# Edit by edit: a minibinder on an AhpD family alkylhydroperoxidase

The target is an AhpD family alkylhydroperoxidase from Ancylomarina subtilis.

Target sequence: MWEDIMERSKIYEEMEQMLGLVPSMFKSIPDASLELEWRLFKTVQLEGASLDGKQRELIGLGISAVSKCRYCIYFHTMLAKLNGATDEEIQETMHYAKASAGWSAYINGMQIDFDAFTKEIDAVCAHVREMNMQN

Starting minibinder, our first incumbent: VLTVEELMEENRRLIRELFALVEEGLTLANARRILPEFQALLAAAEQALADSGGDDEETLFKKEIVREGARLFVKILRNAVANLEEAERQ

Nobody has measured binding here; the structures and the effects of every edit come out of a prediction model.

1. The first mutant carries methionine 8 to leucine on helix 1, and glutamate 68 to leucine and leucine 84 to tyrosine on helix 3. In the incumbent, Met8 packs against the target's Gln17, Glu68 sits uncomfortably near the target's Glu47, and Leu84 rests on the target's Gly84. As far as binding the target goes, the trio is predicted to be strongly detrimental, so the incumbent stays. Leu8 still covers Gln17, and Tyr84 adds a side-chain hydrogen bond to the backbone of the target's Lys81, but Leu68 finds no lasting partner. Elsewhere, binder Arg71 loses its salt bridge to the target's Glu47, which may be part of the cost.

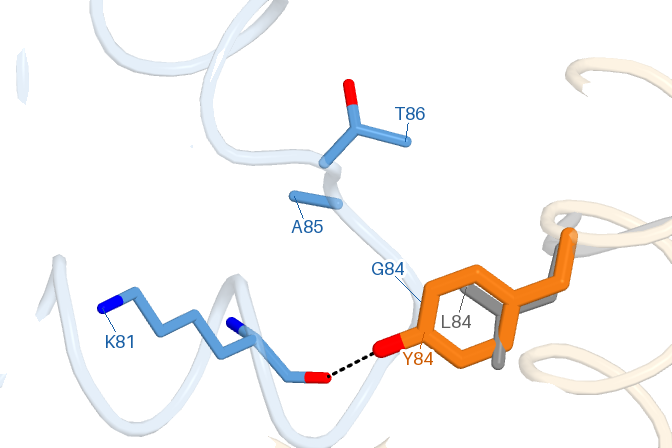
Leucine 84 to tyrosine, with the old side chain in gray, the new one in orange, and target residues Lys81, Gly84, Ala85 and Thr86 in blue. These views use one predicted model apiece and draw its polar contacts as dashes; the text counts only contacts that most of the models share.

2. Next, a change is made to helix 3 of the binder: isoleucine 65 to glutamate, arginine 71 to lysine and alanine 80 to threonine. Ile65 packs on the target's Glu13, Glu14 and Gln17, Arg71 pairs with the target's Glu47, and Ala80 lies against the target's Asn83. The predicted outcome for binding is a decline, and the incumbent holds. Thr80 gains a hydrogen bond to the backbone of the target's Leu82, while Lys71 loses touch with the target. Glu65 now sits close to the target's Glu14, and two negative charges side by side probably hurt.

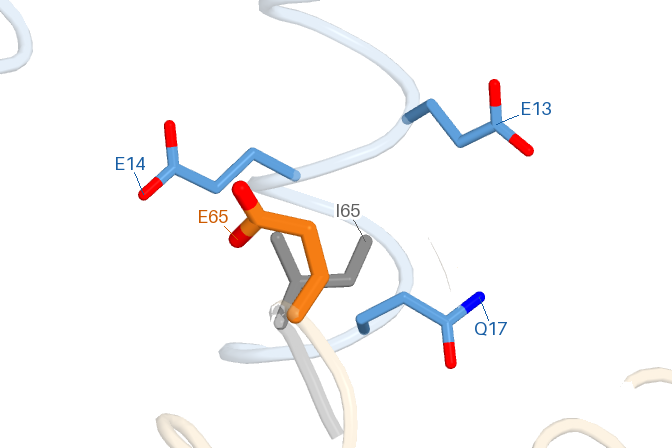
Isoleucine 65 to glutamate, beside target residues Glu13, Glu14 and Gln17.

3. This mutant has isoleucine 15 to leucine and leucine 18 to phenylalanine on helix 1, with phenylalanine 61 to methionine on helix 3. Ile15 only grazes the target's stretch from Gln17 to Gly20, Leu18 packs on the target's Leu82, and Phe61 covers the target's Lys10 and Glu13. The set is likely, relative to the incumbent, to be highly detrimental to binding the target, and is dropped. Leu15 still only grazes its neighbors and Phe18 keeps Leu82, but Met61 has no steady contact. Losing the aromatic ring at 61 is a plausible contributor.

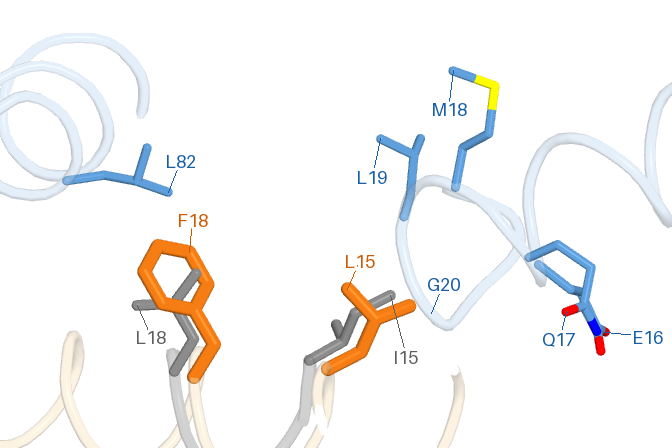
Isoleucine 15 to leucine and leucine 18 to phenylalanine, near target residues Glu16, Gln17, Met18, Leu19, Gly20 and Leu82.

4. Two edits now: leucine 18 to alanine on helix 1 and glutamate 68 to lysine on helix 3. As before, Leu18 packs on the target's Leu82 and Glu68 faces the like charge of the target's Glu47. Together they are predicted to strengthen binding to the target, so this mutant becomes the new incumbent. Ala18 merely brushes Leu82. Lys68 forms a salt bridge with the target's Glu14, though it also sits near the positive charge of the target's Lys42. Binder Lys62 gives up its salt bridge to the target's Glu13, while binder Phe19 gains packing on the target's Leu79. Reversing the charge at 68 fits this acidic neighborhood, but the pair is not separated.

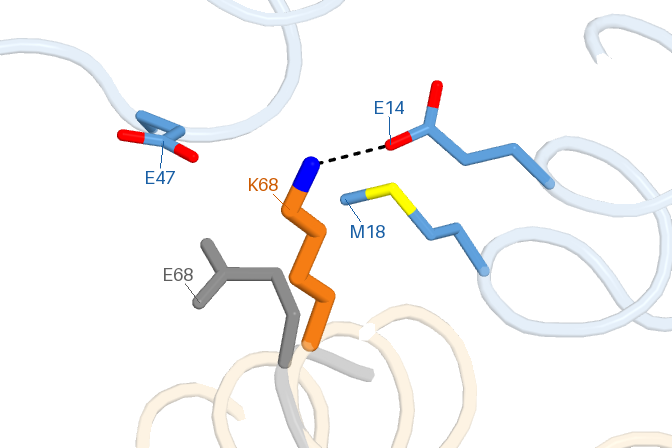
Glutamate 68 to lysine, with target residues Glu14, Met18 and Glu47.

5. On helix 1 of the new incumbent, we try arginine 12 to tyrosine and valine 22 to isoleucine. Arg12 lies along the target's Glu16, and Val22 packs on the target's Met78, Lys81 and Leu82. Computationally, the binder carrying both edits binds far less favorably than the incumbent, which remains in place. Tyr12 makes hydrogen bonds to the target's Glu16 and Gln17, yet Ile22 keeps only Leu82. One likely factor is that tyrosine lacks the positive charge arginine offers to Glu16.

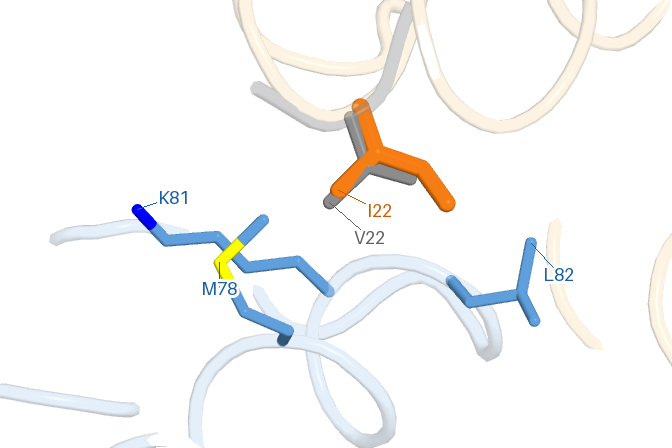
Valine 22 to isoleucine, against target residues Met78, Lys81 and Leu82.

6. Staying on helix 1, the next mutant has isoleucine 15 to glutamine and alanine 18 to leucine. Ile15 now packs on the target's Met18, Leu19 and Gly20, while Ala18 just brushes the target's Leu82. As far as binding the target goes, this pair is predicted to be strongly detrimental, and the incumbent stands. Gln15 hydrogen-bonds to the backbone of the target's Gln17 and Gly20, and Leu18 recovers its packing on Leu82. But binder Phe19 lets go of the target's Leu79 and Leu82. A polar side chain is probably a poor trade for a greasy one beside Met18 and Leu19.

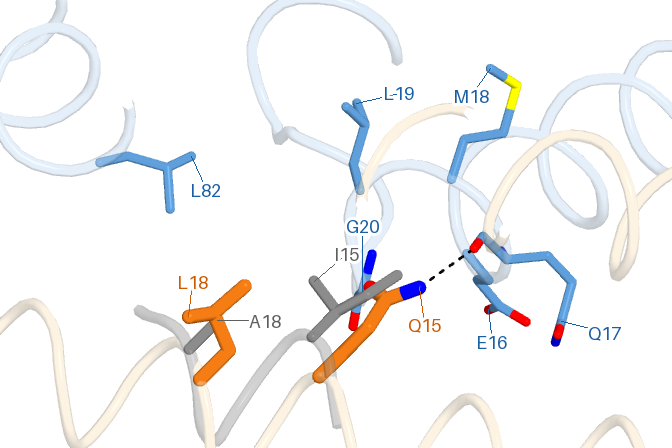
Isoleucine 15 to glutamine and alanine 18 to leucine, near target residues Glu16, Gln17, Met18, Leu19, Gly20 and Leu82.

7. A further change is made to the binder: valine 22 to leucine on helix 1, with phenylalanine 61 to leucine and phenylalanine 73 to asparagine on helix 3. Val22 packs on the target's Met78, Lys81 and Leu82, Phe61 on its Lys10, and Phe73 on its Leu82. The predicted outcome for binding is a large decline, so nothing is carried forward. Leu22 keeps all its neighbors. Leu61 loses its hold, however, and Asn73 only skims the target's Met18. Removing two aromatic side chains likely costs hydrophobic contact.

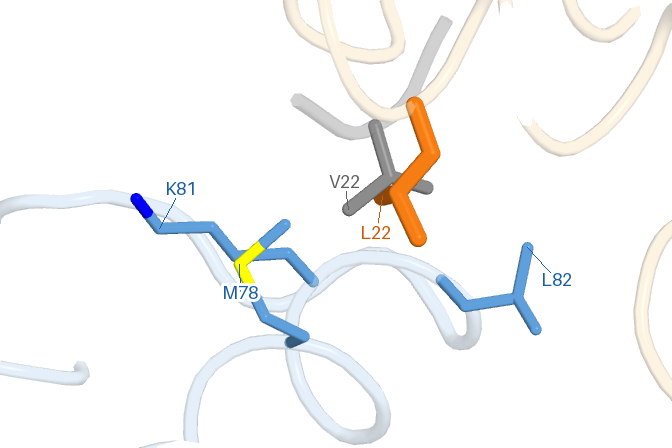
Valine 22 to leucine, against target residues Met78, Lys81 and Leu82.

8. Here the edits are arginine 12 to threonine and phenylalanine 19 to histidine on helix 1, and isoleucine 65 to leucine on helix 3. Arg12 lies on the target's Glu16, Phe19 packs on its Leu79 and Leu82, and Ile65 covers its Glu13, Glu14 and Gln17. The combination is likely, relative to the incumbent, to be highly detrimental to binding the target, and it is set aside. Leu65 holds the same contacts, Thr12 reaches nothing steadily, and His19 hydrogen-bonds to the backbone of the target's Leu19. Histidine, being more polar, probably suits the two leucines less well than phenylalanine.

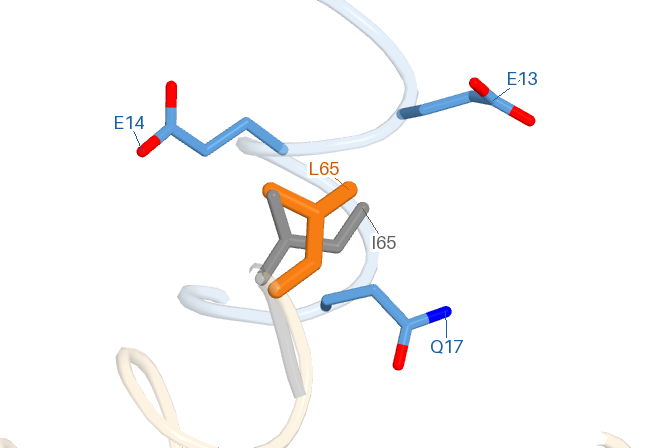
Isoleucine 65 to leucine, beside target residues Glu13, Glu14 and Gln17.

9. Now arginine 12 to glutamine on helix 1, glycine 25 to proline in the loop after it, and alanine 80 to serine on helix 3. Arg12 rests on the target's Glu16, Gly25 has no steady contact, and Ala80 packs on the target's Asn83. The three edits are predicted to weaken binding to the target, and the incumbent keeps its place. Gln12 makes only light contact, Pro25 none that lasts, and Ser80 adds hydrogen bonds to the backbone of the target's Leu82 and Gly84. Loss of positive charge near Glu16 may again matter, though the contacts cannot rule out the proline.

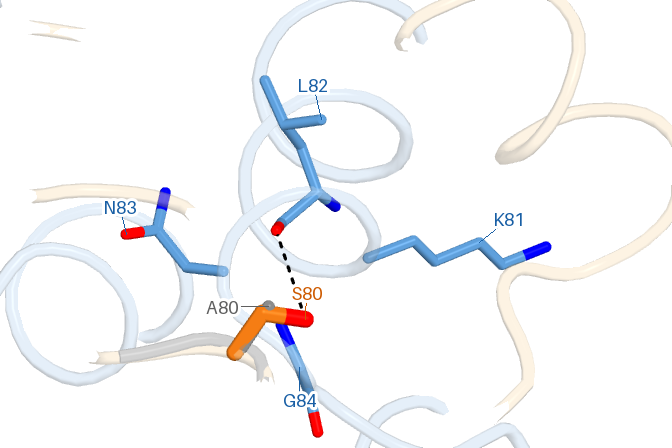
Alanine 80 to serine, near target residues Lys81, Leu82, Asn83 and Gly84.

10. The next mutant shortens two side chains: glutamate 23 to aspartate on helix 1 and phenylalanine 61 to threonine on helix 3. Glu23 packs on the target's Met78, and Phe61 on the target's Lys10. Computationally, the binder carrying these edits binds unfavorably compared with the incumbent, which is retained. Asp23 barely reaches the target's Tyr74 and Met78, and Thr61 has no steady contact. Binder Met8 and Lys62 both pick up packing on the target's Glu13, apparently without making up for it. The smaller side chains probably leave surface uncovered.

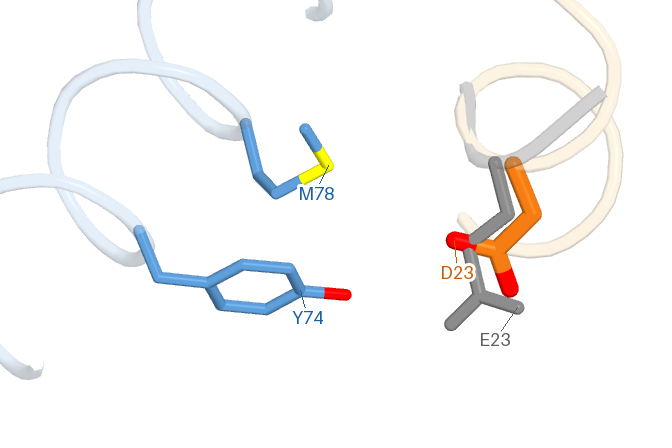
Glutamate 23 to aspartate, near target residues Tyr74 and Met78.

11. Three edits fall on helix 3: isoleucine 76 to valine, asparagine 83 to aspartate and alanine 87 to lysine. Ile76 packs on the target's Leu82 and Asn83. Asn83 of the binder packs on the target's Lys54 and Gly84 and hydrogen-bonds to the backbone of the target's own Asn83, while Ala87 just touches the target's Thr86. As far as binding the target goes, the set is predicted to be strongly detrimental, and the incumbent continues. Val76 keeps its contacts, and there are new salt bridges, Asp83 to the target's Lys54 and Lys87 to its Glu89. But Asp83 also sits near the target's Asp52, a likely repulsion.

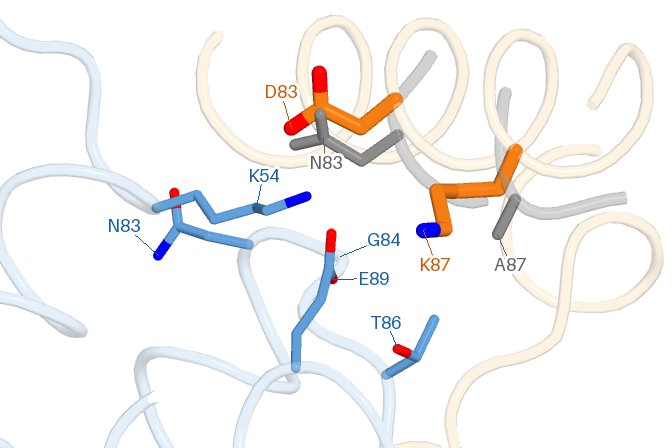
Asparagine 83 to aspartate and alanine 87 to lysine, with target residues Lys54, Asn83, Gly84, Thr86 and Glu89.

12. Another change is made to the binder: glutamate 23 to tyrosine on helix 1, with lysine 68 to arginine and asparagine 79 to lysine on helix 3. Glu23 packs on the target's Met78, Lys68 pairs with its Glu14, and Asn79 packs on its Asp52 and hydrogen-bonds to its Asn83. The predicted outcome for binding is a decline, so the incumbent is unchanged. Tyr23 still packs on Met78, and Arg68 repeats lysine's contacts, both good and bad. Lys79 stays on Asp52 but loses the hydrogen bond to Asn83, the clearest visible loss.

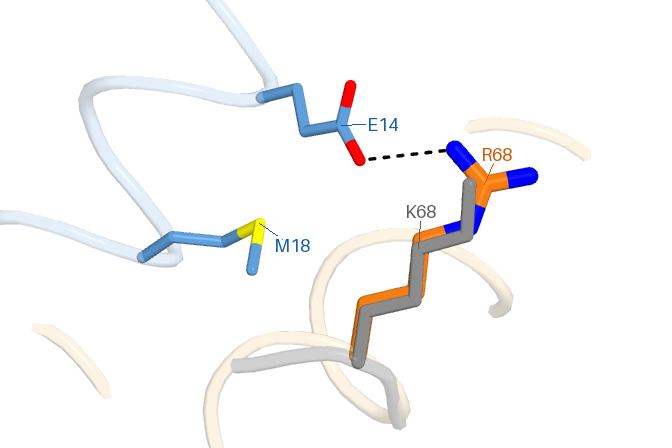
Lysine 68 to arginine, with target residues Glu14 and Met18.

13. On helix 3 we try glycine 69 to lysine and leucine 84 to arginine. Gly69 lies lightly against the target's Gln17 and Met18, and Leu84 packs on the target's Gly84. The pair is likely, relative to the incumbent, to be highly detrimental to binding the target, and it goes no further. The model cannot place either new side chain with confidence, so contacts explain little. Putting a long, charged side chain where glycine sits close to the target could plausibly cause crowding.

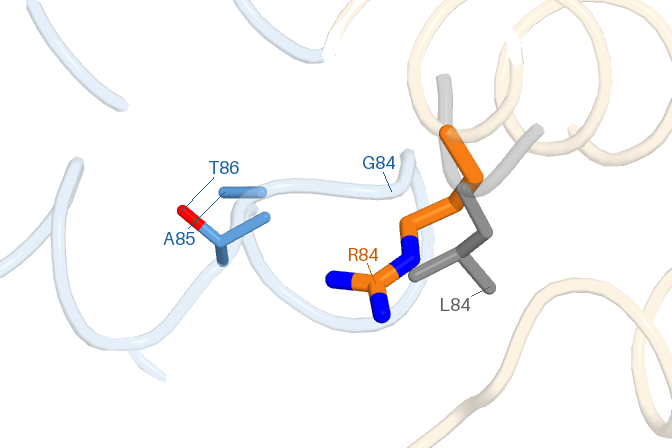
Leucine 84 to arginine, near target residues Gly84, Ala85 and Thr86.

14. Asparagine 83 to aspartate returns, now with alanine 80 to glycine, also on helix 3. Ala80 packs on the target's Asn83, and the binder's Asn83 holds the target's Lys54, Gly84 and the backbone of Asn83. These edits are predicted to weaken binding to the target, leaving the incumbent in place. Asp83 gains a salt bridge to Lys54, but Gly80 only skims the surface, and binder Asn79 loses its contacts with the target's Asp52 and Asn83. The new charge pair probably does not repay those losses.

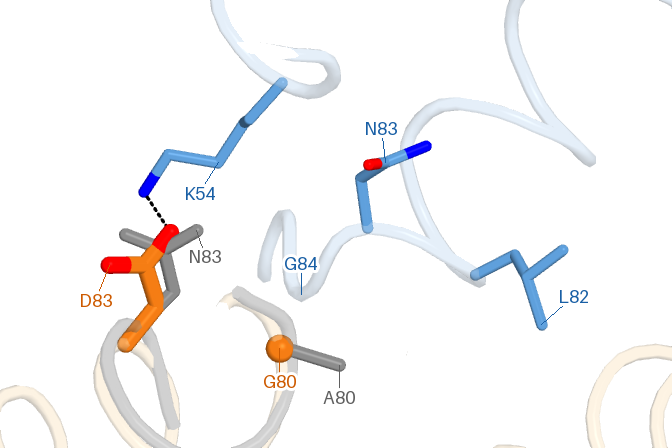
Asparagine 83 to aspartate and alanine 80 to glycine, with target residues Lys54, Leu82, Asn83 and Gly84.

15. The next mutant combines leucine 7 to isoleucine and glutamate 23 to arginine on helix 1 with proline 36 to glycine on helix 2. Only Glu23 has a steady contact, packing on the target's Met78. Computationally, the binder carrying all three binds favorably compared with the incumbent, and it takes over that role. Arg23 still packs on Met78, and positions 7 and 36 remain out of contact. Binder Phe61 gains packing on the target's Glu13 and Val66 on its Gln17, while Ile15 and Phe73 each lose a contact. These mixed shifts do not explain the gain, nor do they show which edit earns it.

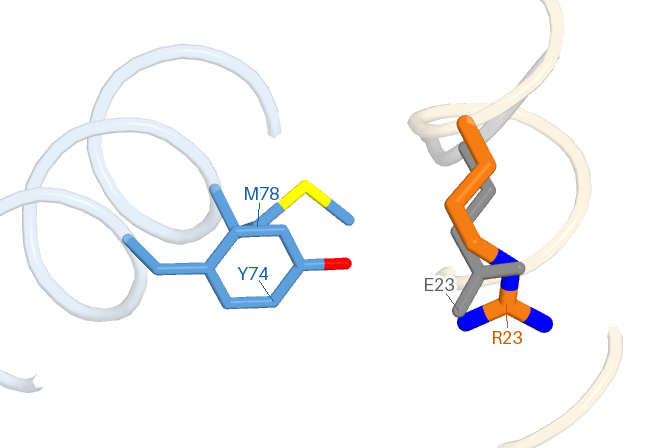
Glutamate 23 to arginine, near target residues Tyr74 and Met78.

16. Against this new incumbent come valine 22 to isoleucine and arginine 23 to glutamate on helix 1, and leucine 84 to glutamate on helix 3. Val22 packs on the target's Met78, Lys81 and Leu82, Arg23 on its Met78, and Leu84 on its Gly84. As far as binding the target goes, the trio is predicted to be detrimental, and the incumbent stays. Ile22 loses Met78, Glu23 only grazes the target's Tyr74, and Glu84 barely meets Gly84. Weaker packing at all three positions is a reasonable explanation.

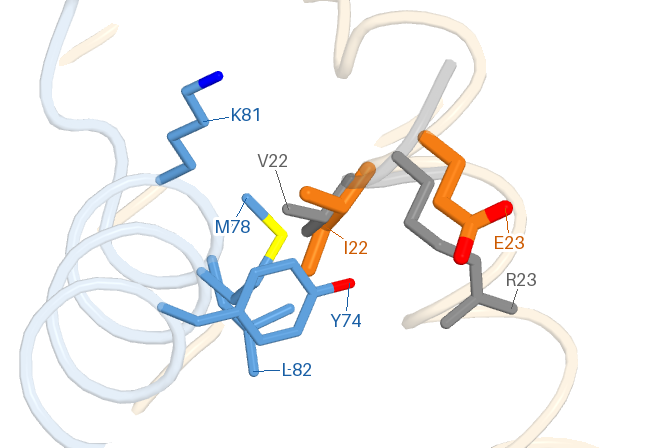
Valine 22 to isoleucine and arginine 23 to glutamate, near target residues Tyr74, Met78, Lys81 and Leu82.

17. One more change is made to the binder: isoleucine 15 to glycine on helix 1, with lysine 62 to methionine and alanine 80 to serine on helix 3. Ile15 packs on the target's Leu19 and Gly20, Lys62 lightly touches its Glu13, and Ala80 packs on its Asn83. The predicted outcome for binding is a decline, and the incumbent is kept. Ser80 again hydrogen-bonds to the backbone of the target's Leu82 and Gly84, but Gly15 and Met62 have no steady contact. Glycine has no side chain to cover Leu19, which probably contributes.

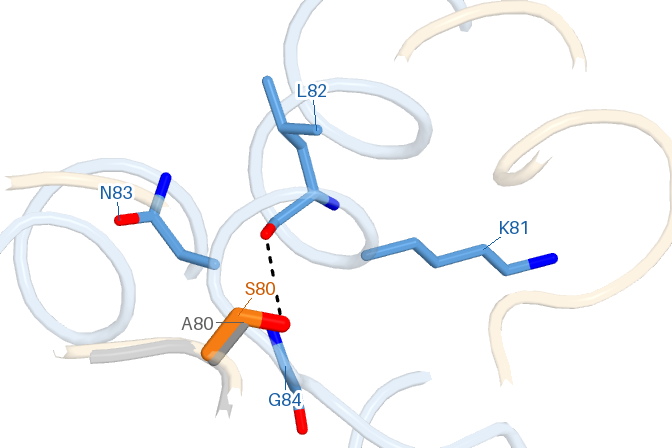
Alanine 80 to serine, near target residues Lys81, Leu82, Asn83 and Gly84.

The overall best is therefore the mutant from paragraph 15. It differs from the start by leucine 7 to isoleucine, leucine 18 to alanine, glutamate 23 to arginine, proline 36 to glycine and glutamate 68 to lysine, and it is predicted to bind far better than the start.

Final design: VLTVEEIMEENRRLIREAFALVREGLTLANARRILGEFQALLAAAEQALADSGGDDEETLFKKEIVRKGARLFVKILRNAVANLEEAERQ

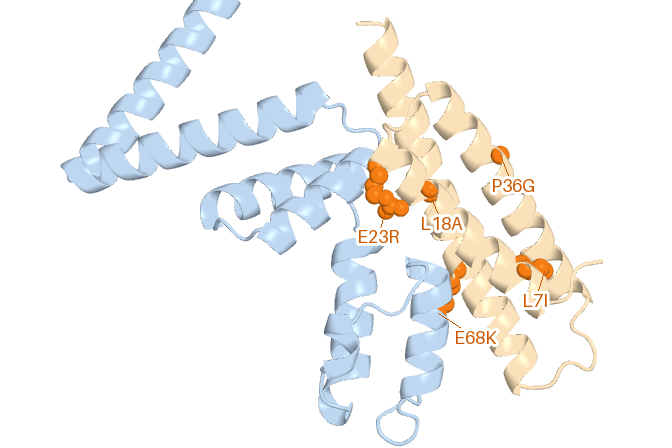
The whole final complex, target in pale blue and binder in pale orange, with the side chains that differ from the start shown as orange spheres.

So what does this target want from a binder? Every mutant combines edits, so these are leanings in the predictions, not proofs.

On helix 1, the predictions favor greasy side chains that fit: Ile15 over the target's Leu19 and Gly20, Phe19 on Leu79 and Leu82, and Val22 on Met78, Lys81 and Leu82. Even close relatives at 15 and 22 appear only in mutants that fall behind. Arginine is favored at 12, beside the target's Glu16, and sits at 23 in the best design, over Met78.

On helix 3, they favor an aromatic at 61, where methionine, leucine and threonine all lose steady contact, and a hydrophobic residue at 65. A positive charge at 68 suits the target's Glu14. Toward the helix's end, small Ala80, Asn83 and Leu84 stay the preferred set near the target's Lys54, Asn83 and Gly84.

What to avoid is extra negative charge near the target's Glu14 or Asp52, and polar replacements on its greasy patches. Be wary, too, of a new hydrogen bond as a selling point: Tyr12, Gln15, Ser80 and Tyr84 all gain one, and every mutant carrying them is predicted to bind worse than its incumbent.